Side-chain replacements in a nanobody against a bacterial PTS EIIB domain

The surface that this nanobody covered in the models centered on a helix near the start of the target chain, with a strand on one side and a loop on the other. The target was a bacterial PTS EIIB type-2 domain-containing protein. All structures and binding effects described here came from computation, and none was measured.

Target sequence: MKILAVCGSGLGSSFMLEMNVQQILGELGVSGIEVEHSDLSSATPDSADLFIAAKDIAEGMGHLGEVIVIESIIDMDGLRAKLKEVLAQKGLL

Starting nanobody sequence: DVQLQESGGGSVQAGGSLTLSCTASGLTSGIVFFGWYRQAPGKERELIATILDDGTKLYKDSVQGRFIITRDNTGDNTKSTVTLQMNRLKPEDTAVYYCNTADRVTRKETWGQGTRVTVSS

Co-folded model of the target and the binder:
Amino acid sequence: MKILAVCGSGLGSSFMLEMNVQQILGELGVSGIEVEHSDLSSATPDSADLFIAAKDIAEGMGHLGEVIVIESIIDMDGLRAKLKEVLAQKGLL
Amino acid sequence: DVQLQESGGGSVQAGGSLTLSCTASGLTSGIVFFGWYRQAPGKERELIATILDDGTKLYKDSVQGRFIITRDNTGDNTKSTVTLQMNRLKPEDTAVYYCNTADRVTRKETWGQGTRVTVSS
């Protein structure tokens, strides 16, 4: 499985979101998931199995497939809750 | 190698202010954000503020409006000072404060040693 962290332009925000996802996966004891980062213009449906973005960016991601929508890339509690829910639903927890 | 050193911690009464500094050296083009974390006794470390390479600033709700992150840009791209201005401090802000970054190319994280802030009621 591959997760893509997506932000608008600039790679600082998407990279930070990737690092935050990696940290949470480590806390949850989940392995075998590839995480990368991208700006929105570079993302395609084939880029990943699952996408994560803040609400304003996610509104432009309807063509990409399954998107986890978060309130802020810095909201670790919200990101953790969303990841736990989706990974449990997929049987990866 | 990237090196980070925090300073500016200390003791202050509730309602007071402190300014923390993070002196960074050995920066590469892969360094595209800085974050401030804090860790209260017996608690997990929490991310409270970040500044991105495009100048965007993000804050955790508990510090929004009270804390201000800034970054000095200098002619020397290998160095920077990242500052956290902390206003209207509360006893629950008592923690060790760490600055952090990571290299987007190598994925190596760097943490400072931390600086302690104590807020008395």

Residues are numbered sequentially along each chain, not by an antibody scheme. Each candidate was made from the working design, meaning the best one so far, and compared with it.

Candidate 1. The binder received Y59W in CDR2 and E109I in CDR3. Y59 had only grazed target I74, while E109 had rested on target M19. With these replacements introduced, predicted affinity fell, and the working design stayed as it was. W59 remained peripheral, and I109 reached target F15 as well as M19. Elsewhere some contacts formed, but binder R104 lost target H37 and binder T50 lost I74. Those losses may have outweighed the added packing.

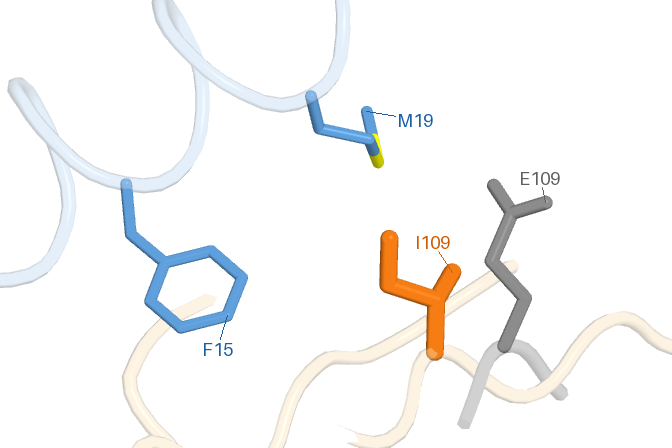
Binder replacement E109I beside target F15 and M19, with the old side chain gray, the new one orange and target residues blue. These views use one predicted model apiece and draw its polar contacts as dashes; the text counts only contacts that most of the models share.

Candidate 2. L58D in CDR2 was paired with R104D in CDR3. L58 had lain against target loop residues I73 and I74, and R104 against target L11, F15 and H37, with a hydrogen bond to H37. Relative to the working design, the pair strongly disfavored predicted complex formation and was dropped. D58 lost I73, and D104 lost its packing on L11 and H37 despite keeping the hydrogen bond. Short, charged aspartates were probably poor covers for these largely nonpolar patches.

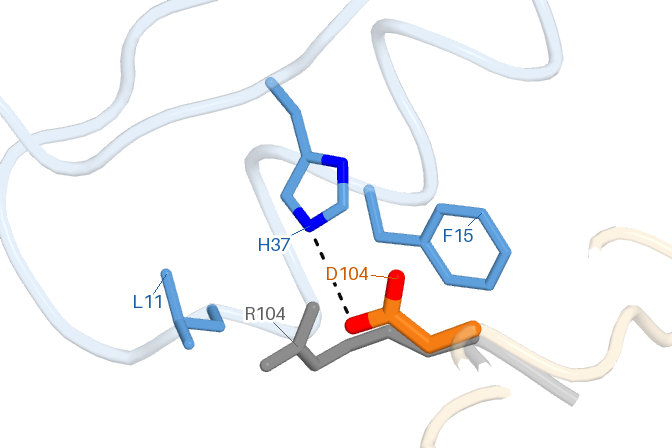
Binder replacement R104D with target L11, F15 and H37.

Candidate 3. This one combined L52Y in CDR2 with A102T and R104Y in CDR3. L52 had covered target G12 and S13, A102 had touched F15, and R104 had spanned L11, F15 and H37. The predicted binding outcome was a loss, so none was kept. Y52 added target M16 and T102 added M19, but Y104 lacked the hydrogen bond to H37, and binder V32 slipped off F15. The bulkier side chains may have disturbed the fit around the helix.

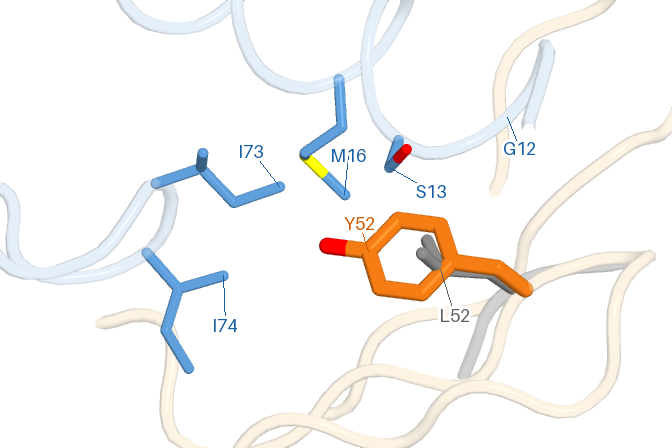
Binder replacement L52Y with target G12, S13, M16, I73 and I74.

Candidate 4. F33A in CDR1, L58I in CDR2 and D103L in CDR3 were made together. F33 had sat on target F15 and M16, L58 had met I73 and I74, and D103 had just brushed F15. The candidate showed a large loss of predicted affinity and was discarded. No reliable binding arrangement emerged, so its contacts could not be read. Removing an aromatic ring from the middle of the interface was a plausible cause, though the other replacements may have contributed.

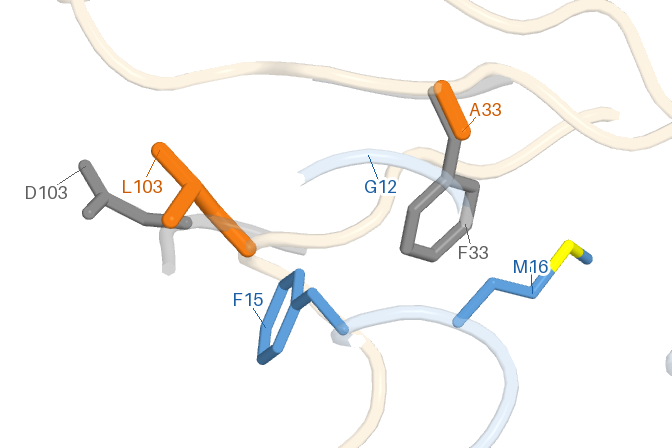
Binder replacements F33A and D103L, overlaid on the earlier design's pose, with target G12, F15 and M16.

Candidate 5. D103L was next paired with its CDR3 neighbor R104V. D103 had been marginal to target F15, whereas R104 had reached across L11, F15 and H37. The predicted effect on affinity was severely detrimental, and the working design stood. The binder could not be placed with confidence. Valine may have been too short for position 104, but D103L was common to this candidate and the previous one and was also suspect.

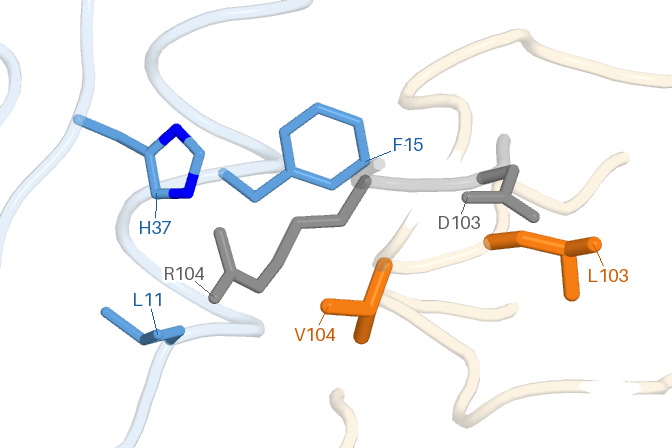
Binder replacements R104V and D103L, overlaid on the earlier design's pose, with target L11, F15 and H37.

Candidate 6. L52F and Y59F both lay in CDR2, where L52 had covered target G12 and S13 and Y59 had skimmed I74. In short, the prediction was for little or no change in binding, and neither was adopted. F52 extended to target M16, F59 stayed at the margin, and binder T50 lost I74. There appeared to be room for a ring at position 52, but no net reward for it.

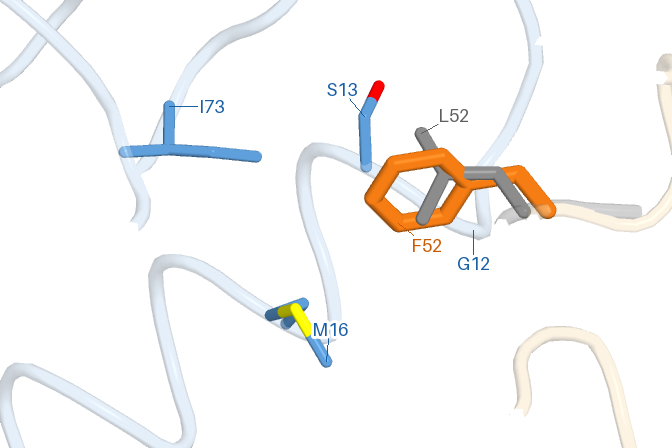
Binder replacement L52F with target G12, S13, M16 and I73.

Candidate 7. V32F in CDR1 accompanied R107S in CDR3. V32 had nestled against target G12 and F15, while R107 had leaned on F15 and formed a salt bridge with E18. With both introduced, predicted affinity fell steeply, and they were set aside. The model gave no trustworthy complex. Serine could not supply the salt bridge, and phenylalanine may have crowded the helix, so either could have been responsible.

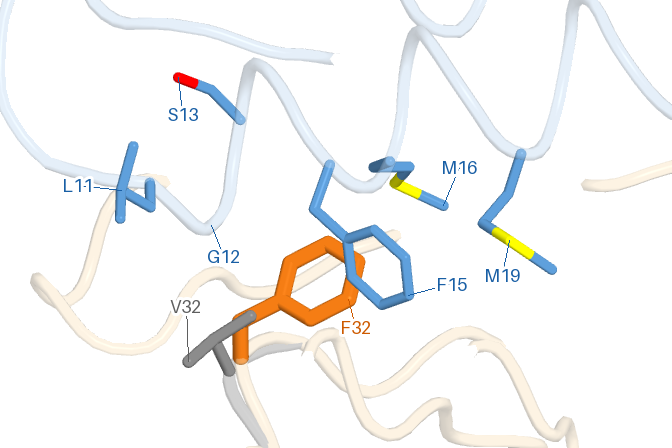
Binder replacement V32F, overlaid on the earlier design's pose, with target L11, G12, S13, F15, M16 and M19.

Candidate 8. The CDR3 arginines were exchanged through R104L and R107K. R104 had packed against target L11, F15 and H37 and hydrogen-bonded to H37, and R107 had touched F15 and paired with E18. Relative to the working design, the changes favored predicted complex formation, and this candidate became the new working design. L104 kept L11 and F15 but gave up H37. K107 retained F15 and formed salt bridges with both E18 and E36, while binder A102 gained target M19. A nonpolar side chain on the hydrophobic patch and a positive charge between the glutamates both made chemical sense, although their shares could not be separated.

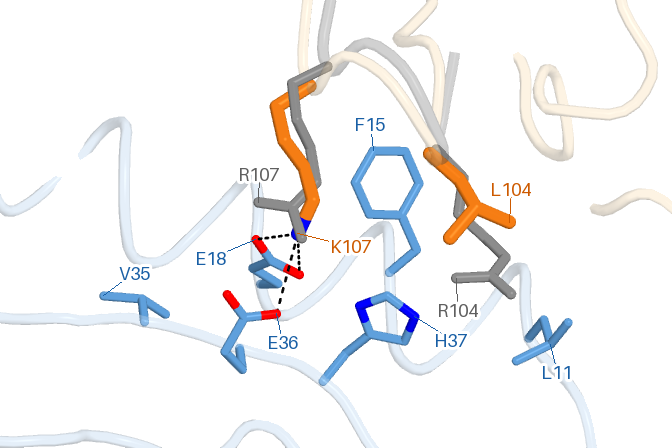
Binder replacements R107K and R104L with target L11, F15, E18, V35, E36 and H37.

Candidate 9. L52F in CDR2 was combined with L104T in CDR3. L52 had rested on target G12 and S13, and L104 on L11 and F15. Against the working design, the predicted binding outcome was a heavy loss, and the pair was rejected. F52 again reached M16, but T104 lost L11. Binder V32, F33 and L47 also lost target F15, M19 and M76, respectively. Because L52F had been tolerated in candidate 6, the shorter, more polar threonine was the likelier cause.

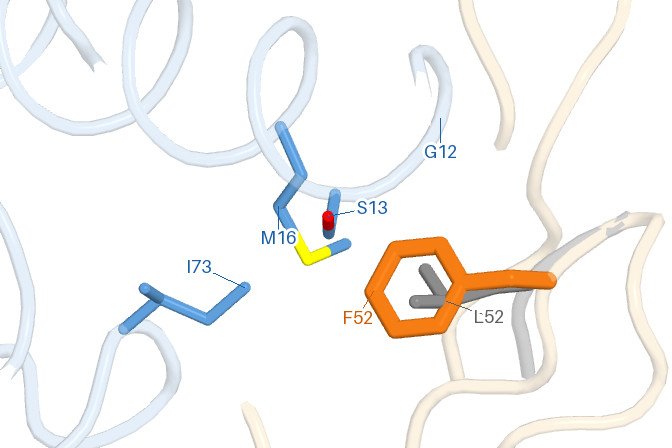
Binder replacement L52F with target G12, S13, M16 and I73.

Candidate 10. T50K and L52W in CDR2 were joined by A102P in CDR3. T50 had touched target M16, L52 had covered G12 and S13, and A102 had met F15 and M19. The candidate lost a great deal of predicted affinity and went no further. Its position on the target was uncertain. A charge beside M16, a very large ring against the helix and a proline constraining CDR3 were all possible liabilities.

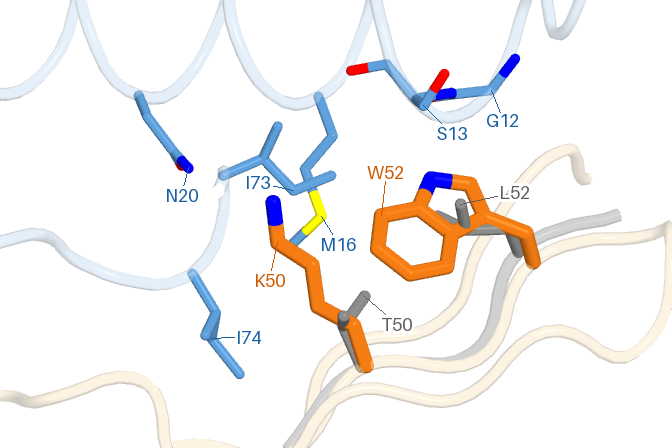
Binder replacements L52W and T50K, overlaid on the earlier design's pose, with target G12, S13, M16, N20, I73 and I74.

Candidate 11. F33I in CDR1 came with K107G in CDR3. F33 had spread over target F15, M16 and M19, and K107 had touched F15 while bridging E18 and E36. The expected effect on affinity was strongly detrimental, so the working design was retained. No dependable pose was found. The candidate lacked both the central ring and the charge facing the glutamates, and either absence might have been enough.

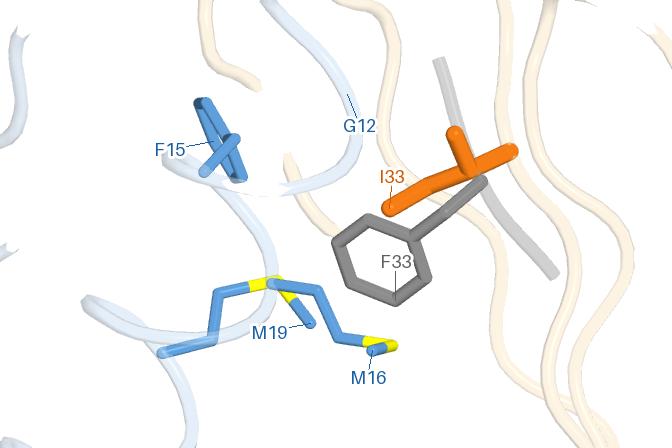
Binder replacement F33I with target G12, F15, M16 and M19.

Candidate 12. F33L and L104F swapped residue types between CDR1 and CDR3. F33 had contacted target F15, M16 and M19, and L104 had contacted L11 and F15. The short verdict was much weaker predicted binding, and the swap was not kept. The complex again could not be modelled confidently. Both sites had stayed hydrophobic, which suggested that shape mattered too: leucine may not have matched the flat ring at 33, or phenylalanine may have been too rigid at 104.

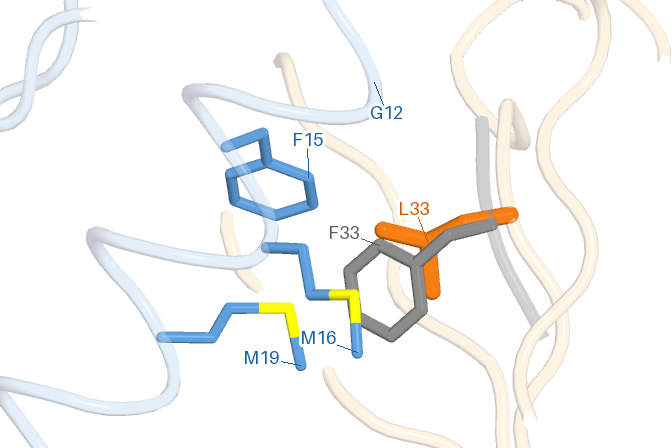
Binder replacement F33L with target G12, F15, M16 and M19.

Candidate 13. The same CDR1 and CDR3 positions received F33Y and L104M. As before, F33 had lain on target F15, M16 and M19, and L104 on L11 and F15. With these introduced, predicted affinity rose, and both entered the working design. Y33 preserved the ring's contacts, while M104 held L11 and F15 and recovered H37. Methionine's flexible reach offered a reasonable explanation, though the tyrosine may also have helped.

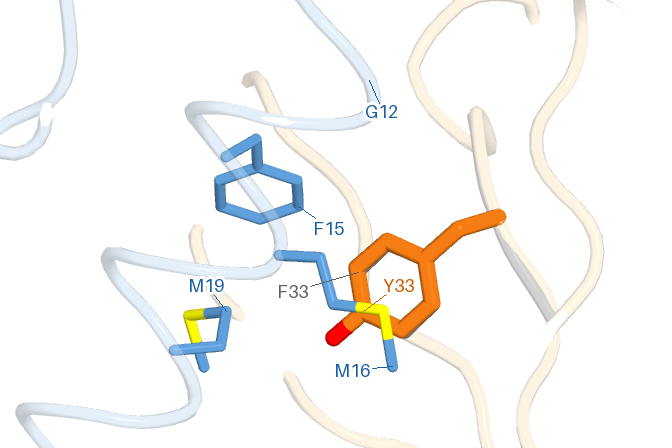
Binder replacement F33Y with target G12, F15, M16 and M19.

Candidate 14. G30S and V32L in CDR1 were combined with E109P in CDR3. G30 had made no lasting contact with the target, V32 had touched G12 and F15, and E109 had rested on M19. Relative to the working design, the set favored predicted complex formation and was carried forward. S30 still had no steady partner, L32 kept G12 and traded F15 for L11, and P109 stayed on M19. Leucine may have fitted the helix better, and proline may have stiffened CDR3 while removing a charge beside M19, but the contacts alone did not explain the gain.

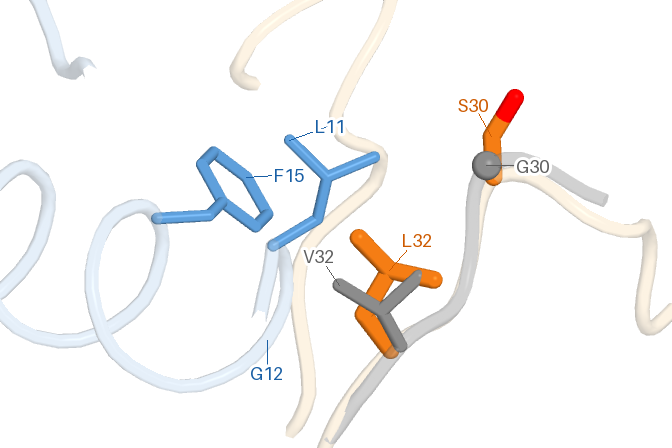
Binder replacements V32L and G30S with target L11, G12 and F15.

Candidate 15. Y59F in CDR2 was tried with D103S in CDR3. Y59 had only brushed target I74, and D103 had only brushed F15. The predicted binding outcome was a wash, leaving the working design unchanged. Both new side chains remained peripheral. Binder L52 and K107 picked up target I73 and F15, respectively, while L32 lost G12. Modest changes at the rim seemed to matter little.

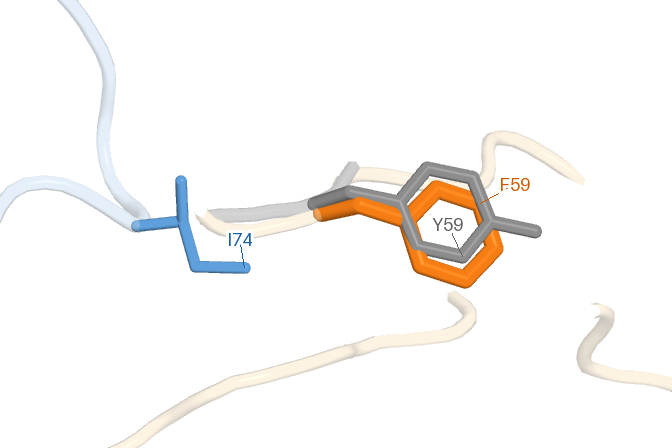
Binder replacement Y59F with target I74.

Candidate 16. L52V, L58Y and Y59I all fell in CDR2. L52 had touched target S13, L58 had covered I73 and I74, and Y59 had grazed I74. Predicted affinity came out about level with the working design, which was retained. V52 shifted to G12 and I59 stayed marginal. Y58 kept the loop contacts, added M16 and hydrogen-bonded to S13. However, binder L47 lost M16 and binder K60 lost its salt bridge with target D77, so gains and losses may have cancelled.

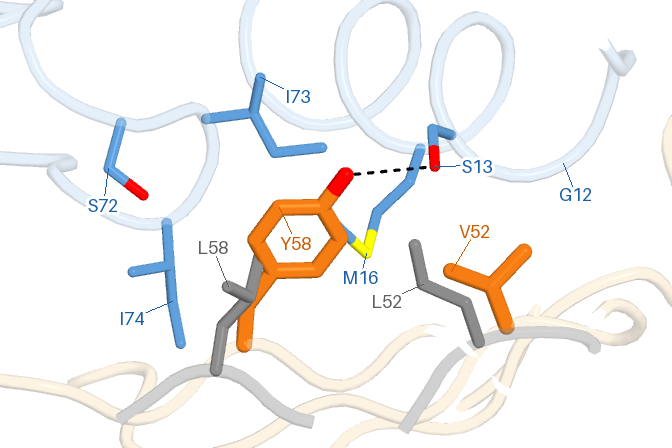
Binder replacements L58Y and L52V with target G12, S13, M16, S72, I73 and I74.

The best design overall was candidate 14, which differed from the start by G30S, V32L, F33Y, R104M, R107K and E109P. Its predicted binding was far better than that of the starting nanobody, and its interface was modelled with confidence.

Final nanobody sequence: DVQLQESGGGSVQAGGSLTLSCTASGLTSSILYFGWYRQAPGKERELIATILDDGTKLYKDSVQGRFIITRDNTGDNTKSTVTLQMNRLKPEDTAVYYCNTADMVTKKPTWGQGTRVTVSS

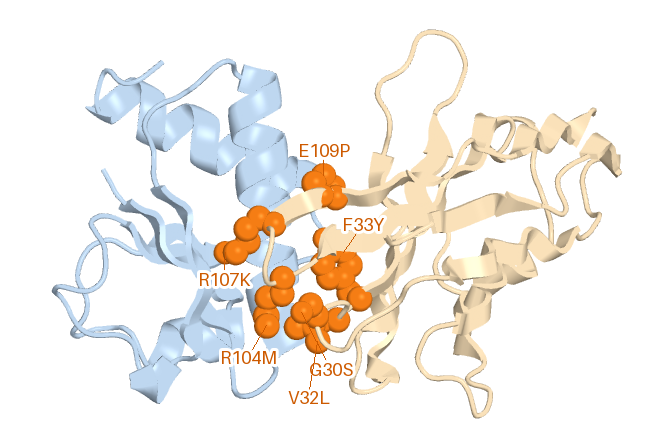
The whole final complex, with the target pale blue, the binder pale orange and the side chains that differ from the start as orange spheres.

For this target, the predictions favored nonpolar cover over the helix face formed by L11, G12, F15, M16 and M19. On the binder, that meant an aromatic ring at 33, with leucine at 32, alanine at 102 and proline at 109 around it. Position 104 did best with methionine or leucine near target F15, and its original hydrogen bond to H37 was dispensable. Position 107 appeared to need a long, positive side chain, with lysine reaching target E18 and E36.

Toward the target loop, binder L47 and L58 provided hydrophobic cover for I73, I74 and M76, while T50 and L52 met the helix at M16 and S13. Framework residues added polar links, from binder Y37 to target Q23 and from binder K60 to target D77. Positions 52 and 59 tolerated some variety without predicted benefit.

The predictions disfavored candidates that removed the ring at 33 or the charge at 107, placed a short or aromatic side chain at 104, or carried F32, D58 or L103. Every replacement was tested alongside others, so these preferences remained inferences about individual positions.